# Design review: a two-helix minibinder against the DNA polymerase III delta N-terminal domain

The target is the N-terminal domain of a bacterial DNA polymerase III delta subunit, part of the clamp loader that places the sliding clamp on DNA. Every structure and every outcome below is computed, by scoring interfaces that a model generated; nothing here has been measured.

Target sequence: MRIIVLHGDDTQKSYARLQVFIDEAKKRGWKVTDFNIEEVENQSLFGEECFFILKDYKLLDKKTLEKLKKYSGNLIVYTARCNLAVELKRLNPDTVEKFELPILLWKFLDNMTVNGLHELVKTQAVEYVLAMMAWKFKQNYIKNSSEKNSNLIKELAEIDIKSKTGKADLLLSLDLLLSKRLQ

Starting binder sequence: DEEKEILLIALIAISRFIEVALSQYLDYLKKKKGGGDDEDIKKEIKELKKILKENTKDLEKIEKKYE

Here is the predicted structure of the unmutated complex.
């Protein structure tokens, strides 16, 4: 059994890729069906060419993978999970295609918005977000030492000091900084 | 002038803050790595190391210029 893994959090691109495989299988006259080990065995009995789709890669245990070695055909494992390194070693697929969205932090650093800040802090420490903002403002100042960029550096340094001395809330201070920049 | 000195002091302060905060986060990621097989964590560690190296060079240049 040829095993193809399509994975990653860019689900629009991975779904489009899955549809390309489905369309090609149908063009060749292959049966497209959801994976089931009994269906794989039935296909072999009747000599049918099949194209199997599986969303839950956890159903491919060691015994199932050993059985699949005996059969011809194609199996596509389709998941939104980006981190598959351990599972990919176990599955030992013939083809792997990964479809990633940019890391949320880098998207935020390229276009800083209040909404982006609030989405980031759901999963990231505010202090880490502040450090990456400080790095980005420094890079912007290096590229263009305008008064605007100079003032951003000074404001961020002040926010850091005030938050560490208990004089200001860090997240609120960053929120206000970004809100002023939209003017 | 005085405004230039204030800016250099601010640049030094944020560069030291970046170094401390990212070094702590890098150490956290290294401990979280478990088995060394998480490709997303490895990629993030590589990018943070690059940023930290660049930040250290910038801080050294700024501190020499301020002297």
């Amino acid at each position: 059994m040829r095993i193809i893994v399509l994975h990653g959090d860019d689900t629009q691109k991975s779904y489009a890729r899955l549809q390309v495989f489905i369309d090609e299988a149908k063009k060749r006259g292959w049966k497209v069906t959801d994976f089931n080990i009994e269906e794989v065995e039935n296909q072999s009995l009747f000599g049918e060419e099949c194209f199997f789709i599986l969303k839950d890669y956890k159903l491919l245990d060691k015994k199932t993978l050993e059985k699949l070695k005996k059969y011809s055909g194609n199996l596509i494992v389709y998941t939104a999970r980006c981190n598959l390194a351990v599972e990919l070693k176990r599955l030992n697929p013939d083809t792997v295609e990964k479809f990633e969205l940019p890391i949320l932090l880098w998207k935020f650093l390229d276009n800083m918005t209040v909404n982006g800040l609030h989405e980031l802090v759901k999963t990231q420490a505010v202090e880490y977000v502040l450090a990456m903002m400080a790095w980005k403002f420094k890079q912007n100042y290096i590229k263009n030492s305008s008064e605007k960029n100079s003032n951003l550096i000074k404001e961020l340094a002040e926010i850091d000091i005030k938050s560490k001395t208990g004089k200001a809330d860090l997240l609120l201070s960053l929120d206000l900084l970004l809100s002023k920049r939209l003017q | 002038d005085e405004e230039k000195e204030i800016l250099l002091i601010a640049l030094i302060a944020i560069s030291r803050f970046i170094e401390v905060a990212l070094s702590q986060y890098l150490d956290y990621l290294k401990k979280k790595k478990g088995g060394g097989d998480d490709e997303d964590i490895k990629k993030e560690i590589k990018e943070l190391k690059k940023i930290l190296k660049e930040n250290t060079k910038d801080l050294e240049k700024i501190e020499k210029k301020y002297e």

The binder is a 67-residue minibinder with two helices joined by a glycine-rich turn. Helix 1 supplies most of the contact. Its Ile6, Leu7, Ala10, Leu11, Ile14, Phe17, Ile18 and Leu22 lie along target helices, meeting Lys154, Ile153, Tyr141, Ala157, Ala131, Ala134, Trp135 and Tyr128. Near the end of that row, Tyr25 hydrogen-bonds to the target's Gln124 and packs on Tyr128.

Helix 2 adds a thinner second line. Leu48 packs on Tyr128 and Ile51 on Trp106 and Trp135, while Asn55 and Asp58 both engage Lys138, the first by a hydrogen bond and the second by a salt bridge. Asp40 pairs with Lys98 but also sits near Glu100, which has the same charge. The target surface is therefore a greasy, partly aromatic strip with lysines around it. Each variant below is one change to the running best, which at first is this starting design.

## 1. N55E

Changing Asn55 to Glu lowers the predicted affinity, and the starting design remains the running best. Asn55, on helix 2, hydrogen-bonds to the target's Lys138. With Glu55 the model no longer settles on a placement it trusts, so no replacement contact can be read. A negative side chain might be expected to suit a lysine, so charge alone does not explain the result. Asp58 already pairs with that same lysine, and a second acid may add little.

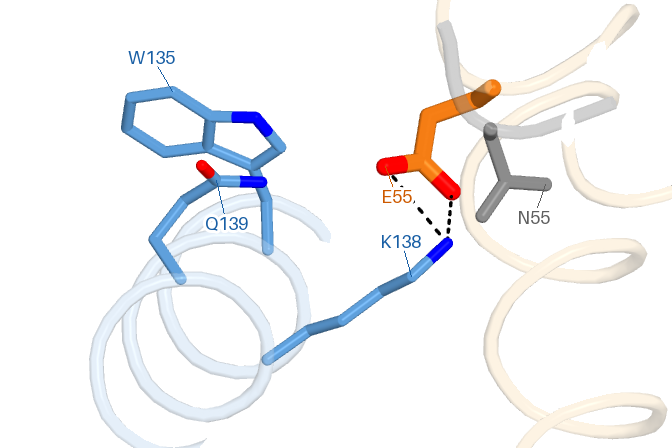
Close-up of N55E, with the old side chain in gray, the new one in orange and the target's Trp135, Lys138 and Gln139 in blue. These views use one predicted model apiece and draw its polar contacts as dashes; the discussion ignores those that don't recur across predictions.

## 2. S15D

With Asp in place of Ser15, the variant scores below the running best, which is kept. Ser15 sits mid-way along helix 1 and makes only slight contact with the target's Lys138. The model gives no dependable position for the Asp15 version. Here too an acid is brought near Lys138 without a predicted benefit, and the contacts do not say why.

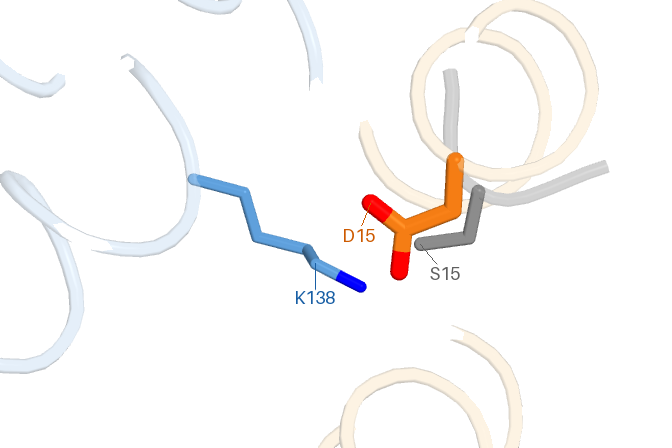
Close-up of S15D, laid onto the earlier design's pose, with the target's Lys138.

## 3. L7W

This change, Leu7 to Trp, costs a great deal: predicted affinity is far lower, and the running best is unchanged. Leu7 lies near the start of helix 1 and touches four target residues, Tyr141, Ser150, Ile153 and Lys154. Once Trp7 is in place, the predicted interface loses its definition. The likely reason is size, since a contact already shared among four neighbors may have no room for a large double ring.

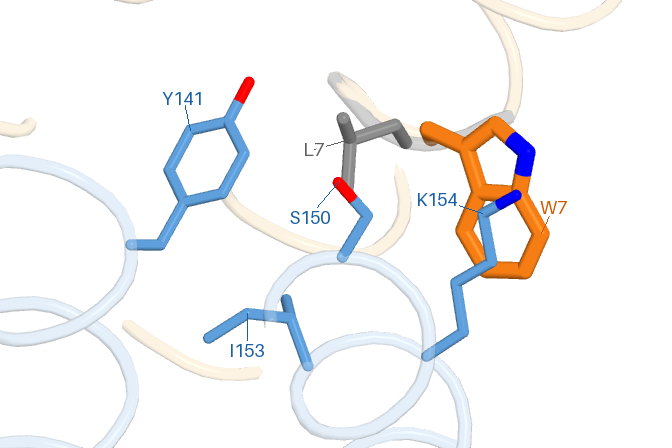
Close-up of L7W, laid onto the earlier design's pose, with the target's Tyr141, Ser150, Ile153 and Lys154.

## 4. E44M

Replacing Glu44 with Met puts the variant far below the running best, so Glu44 stays. In the running best this helix 2 residue only grazes the target's Tyr128. Met44 might be expected to favor an aromatic neighbor, yet the model cannot place the variant with confidence. So slight a starting contact does not account for so large a drop, and the cause stays open.

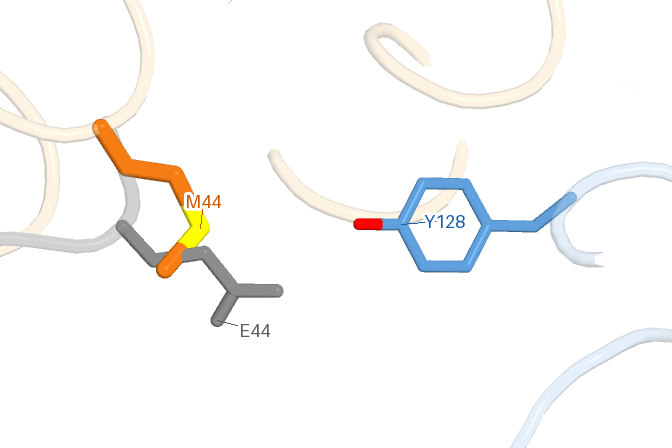
Close-up of E44M, laid onto the earlier design's pose, with the target's Tyr128.

## 5. L22F

Predicted affinity is lower when Leu22 becomes Phe, and the change is not carried forward. Leu22 is toward the far end of helix 1, where it packs on the target's Tyr128, Ala131 and Met132. Phe22 is just as greasy, but the variant has no reliable predicted pose. Since polarity hardly changes, the bulkier, flatter shape of the ring is the more probable problem.

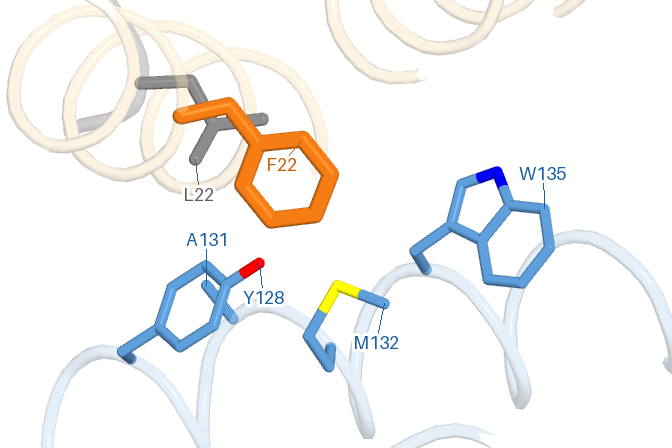
Close-up of L22F, with the target's Tyr128, Ala131, Met132 and Trp135.

## 6. I14M

The Met14 variant scores below the running best, which stands. Ile14 is in the middle of helix 1 and packs on the target's Ile153 and Ala157. Met is also hydrophobic, but longer, more flexible and unbranched, and with it the model loses its confident placement. This suggests that shape matters at position 14 as well as greasiness.

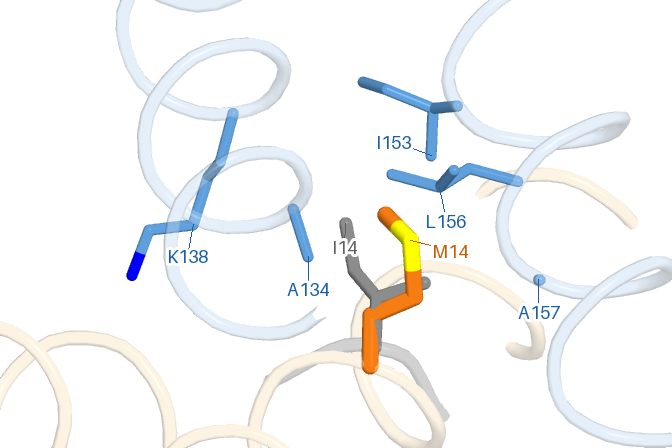
Close-up of I14M, with the target's Ala134, Lys138, Ile153, Leu156 and Ala157.

## 7. L7Y

Tyr at position 7 brings another large fall in predicted affinity, and Leu7 is retained. Leu7 packs against the target's Tyr141, Ser150, Ile153 and Lys154, and none of these contacts can be confirmed for Tyr7, because the variant's pose is not trustworthy. Tyr is smaller than Trp and carries a hydroxyl, yet it fares no better in kind. Both results fit a site that resists bulky aromatic rings.

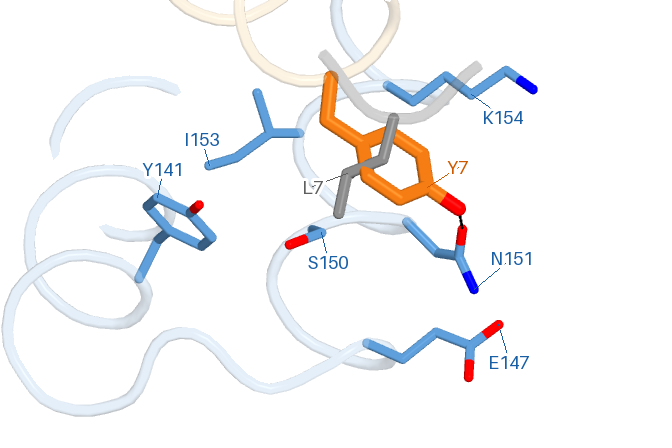
Close-up of L7Y, with the target's Tyr141, Glu147, Ser150, Asn151, Ile153 and Lys154.

## 8. E3N

Changing Glu3 to Asn gives a variant that scores below the running best, and the change is dropped. Glu3 is at the very start of helix 1, with no more than a passing contact to the target's Lys154. Asn3 has no charge to offer that lysine, which may contribute to the loss. The contact is slight, however, and the variant's own pose is too uncertain to test the idea.

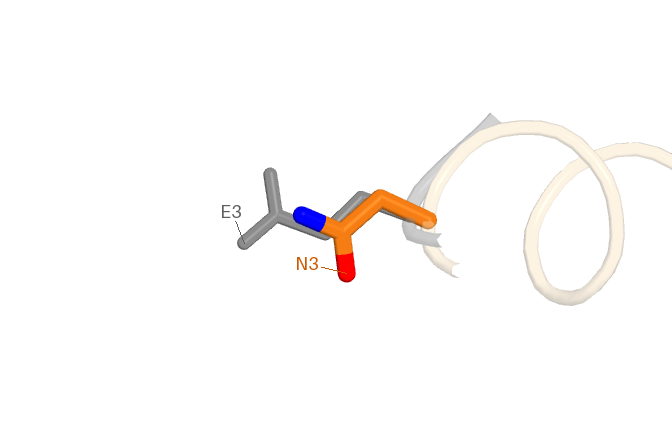
Close-up of E3N, laid onto the earlier design's pose, with no target residue close enough to be drawn.

## 9. I14Q

Gln in place of Ile14 lowers predicted affinity, leaving the running best as it was. Ile14 rests on the target's Ile153 and Ala157, both nonpolar. Gln14 would bring a polar amide to that greasy spot, a poor chemical match that probably explains the decline. No firm pose is predicted, so its actual surroundings remain unknown.

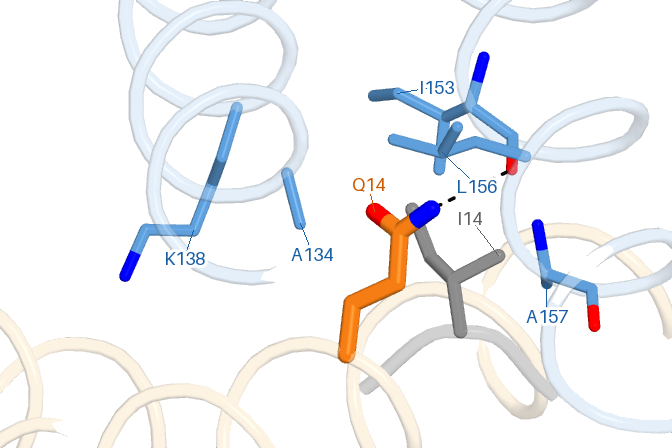
Close-up of I14Q, with the target's Ala134, Lys138, Ile153, Leu156 and Ala157.

## 10. Y25V

The variant with Val25 scores below the running best, and Tyr25 is kept. Tyr25, near the end of helix 1, both hydrogen-bonds to the target's Gln124 and packs on Tyr128. The side chain of Val can make no hydrogen bond and has no ring, so it cannot replace either contact in full. That loss is a sensible explanation, although the model offers no confident view of the variant.

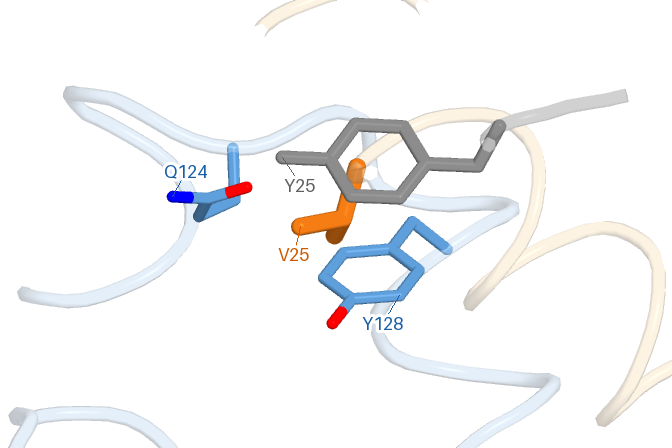
Close-up of Y25V, laid onto the earlier design's pose, with the target's Gln124 and Tyr128.

## 11. L48F

Swapping Leu48 for Phe lowers predicted affinity, and the running best does not change. Leu48 is the helix 2 residue that packs on the target's Tyr128. A ring against a ring could look attractive, but the model finds no convincing arrangement for Phe48. The added bulk may be hard to fit between the helix and the target.

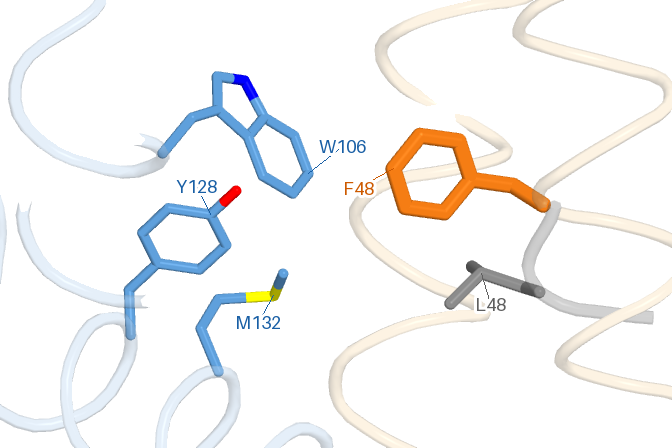
Close-up of L48F, with the target's Trp106, Tyr128 and Met132.

## 12. L7I

With Ile at position 7, the predicted affinity is about level with that of the running best, so Leu7 is kept. This time the pose is clear. Leu7 packs on the target's Tyr141, Ser150, Ile153 and Lys154; Ile7 retains all of these except Ile153. The two side chains are equally greasy and similar in size, which probably explains why so little changes.

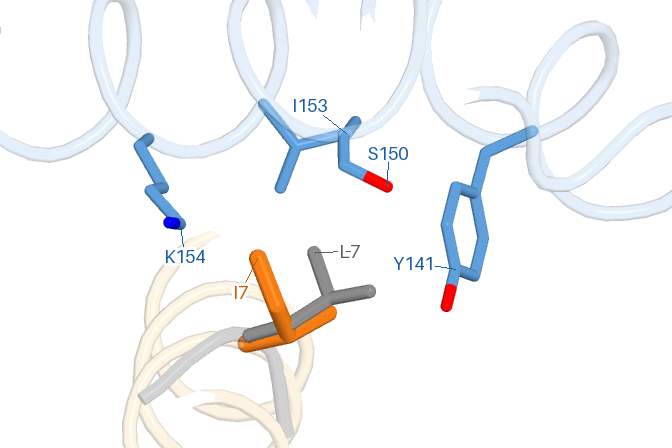
Close-up of L7I, with the target's Tyr141, Ser150, Ile153 and Lys154.

## 13. F17R

Changing Phe17 to Arg raises predicted affinity by a wide margin, and the variant becomes the running best. Phe17, on helix 1, packs on the target's Leu130, Ala131, Asp160 and Lys164. Arg17 keeps all four contacts and adds a salt bridge with Asp160, though its charge also lies close to the like charge of Lys164.

Other contacts shift as well: Ala10 gains Ile153, Leu11 exchanges Tyr141 for Lys138, Ser15 gains a hydrogen bond to Lys138, and Leu22 loses Ala131. The new charge pairing with Asp160 is the simplest explanation for the gain, since Phe could not provide it.

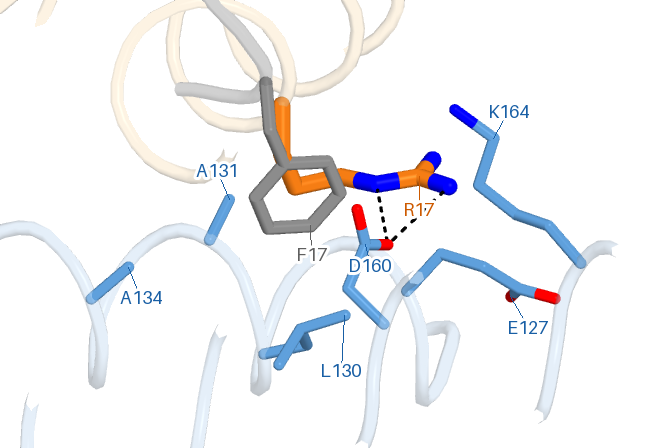
Close-up of F17R, with the target's Glu127, Leu130, Ala131, Ala134, Asp160 and Lys164.

## 14. I14F

Made on the Arg17 background, the change from Ile14 to Phe scores far below the running best and is not kept. Ile14 now packs on the target's Ala134 as well as on Ile153 and Ala157. For Phe14 the model has no pose it can stand behind. A large ring is probably too much for a spot lined by two small alanines.

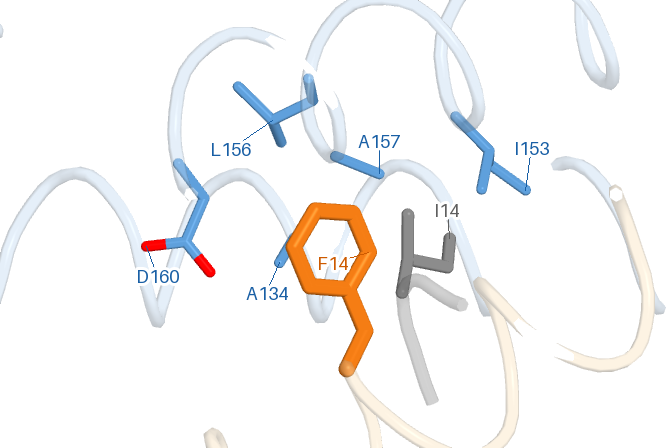
Close-up of I14F, with the target's Ala134, Ile153, Leu156, Ala157 and Asp160.

## 15. E47R

Predicted affinity is higher with Arg at position 47, and this change joins F17R in the running best. Glu47, on helix 2, has no steady contact with the target. Arg47 packs on Trp106, and the neighboring Glu44 now both hydrogen-bonds to and packs on that same tryptophan. The long side chain of Arg, able to lie against an aromatic surface, plausibly brings this part of helix 2 into use.

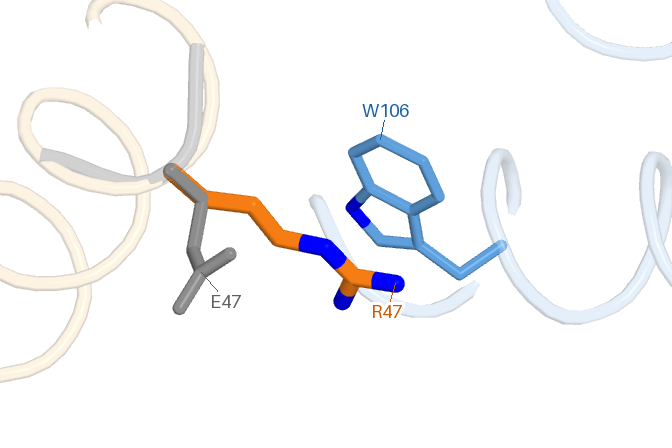
Close-up of E47R, with the old binder laid onto the new pose and the target's Trp106.

## 16. I14V

The Val14 variant comes out about even with the running best, which keeps Ile14. Ile14 packs on the target's Ala134, Ile153, Leu156 and Ala157. Val14 holds on to Ala134, Leu156 and Ala157, and meets Lys138 instead of Ile153. Val is one carbon smaller but still greasy and branched close to the backbone, which may be why it is tolerated.

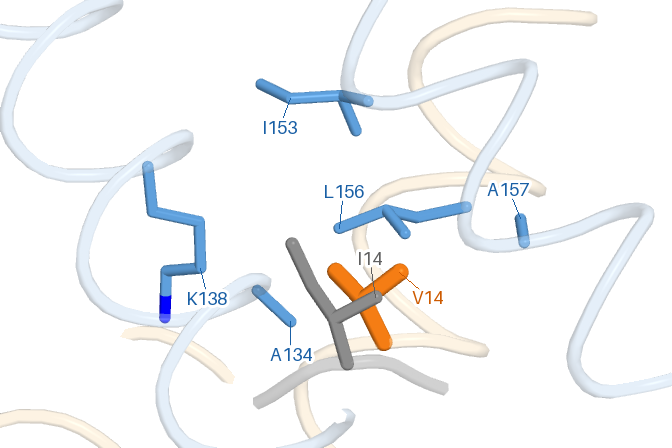
Close-up of I14V, with the target's Ala134, Lys138, Ile153, Leu156 and Ala157.

## 17. I62Y

Tyr in place of Ile62 scores above the running best and is carried forward with F17R and E47R. Ile62 lies late in helix 2 and has no steady target contact. Tyr62 reaches only the edge of Lys138 and Ile142, while elsewhere Leu11 trades Lys138 for Tyr141. These are small differences, and they do not fully explain the improvement.

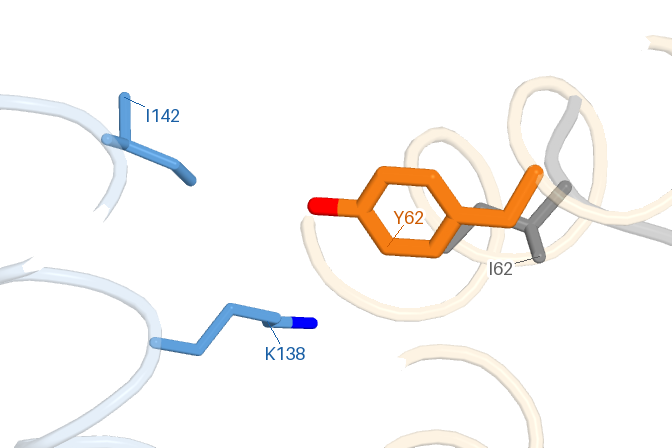
Close-up of I62Y, with the target's Lys138 and Ile142.

## 18. A21L

Putting Leu at position 21 lowers predicted affinity, so Ala21 stays. Ala21, on helix 1, lightly touches the target's Glu127, Tyr128 and Ala131. Leu21 packs properly on Glu127 and Ala131, but Arg17 no longer packs on Leu130 or Ala131. The larger side chain probably gains its contacts at the expense of its neighbor's.

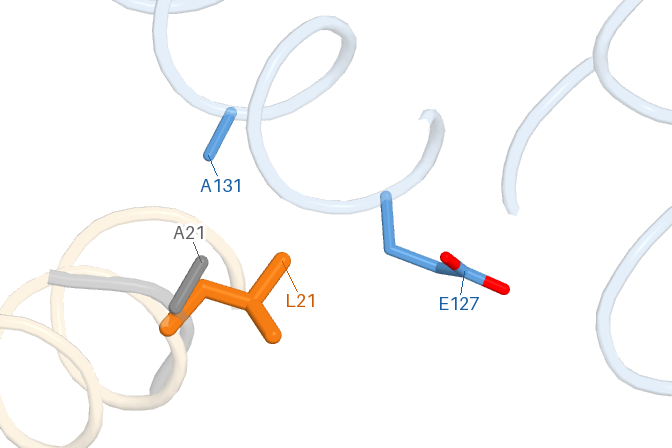
Close-up of A21L, with the target's Glu127 and Ala131.

## The final design

The best design overall carries F17R/E47R/I62Y, and its predicted affinity is far higher than that of the starting design. The model is confident of its interface.

Final binder sequence: DEEKEILLIALIAISRRIEVALSQYLDYLKKKKGGGDDEDIKKEIKRLKKILKENTKDLEKYEKKYE

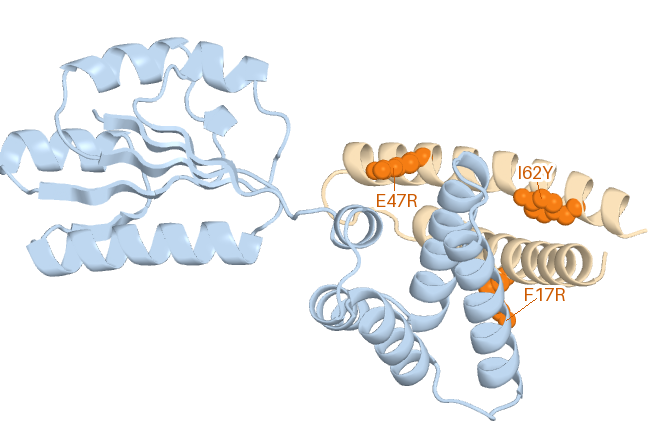
The whole final complex, with the target in pale blue, the binder in pale orange and the side chains that differ from the start as orange spheres.

## What this target wants from a binder

The predictions favor a greasy helix 1 with compact side chains. Positions 6, 7, 10, 11, 14, 18 and 22 carry it, against target residues such as Tyr141, Ile153, Ala157, Ala134 and Trp135. At position 7, Leu and Ile score alike while Trp and Tyr fall far behind. At position 14, Ile and Val are equivalent, whereas Met, Gln and Phe all lose, so a compact, branched, nonpolar side chain looks best. Position 22 prefers Leu to Phe, and position 21 prefers small Ala to Leu, which appears to crowd Arg17.

At the rim, matched charge and polarity seem to pay. Arg17 beside Asp160 goes with the largest gain, even with Lys164 close by. Tyr25, which pairs with Gln124 and packs on Tyr128, is preferred to Val. Glu3 forms a salt bridge with Lys154 in the final model, in keeping with the poorer showing of Asn there. More acid near Lys138 is not a safe bet, however: S15D and N55E both score lower, and the final design keeps Asn55 and Asp58 on that lysine.

On helix 2, Trp106 is the surface to cover. Arg47, Glu44, Leu48 and Ile51 all pack on it in the final model. The predictions favor a long, positively charged side chain at 47, Glu rather than Met at 44, and Leu rather than Phe at 48, though the last two were compared before Arg47 was present. Tyr62 also helps, for reasons the contacts leave unclear.

The main thing to avoid is added bulk along the helix 1 strip, where each larger side chain tried at positions 7, 14, 21 and 22 lowers the predicted affinity.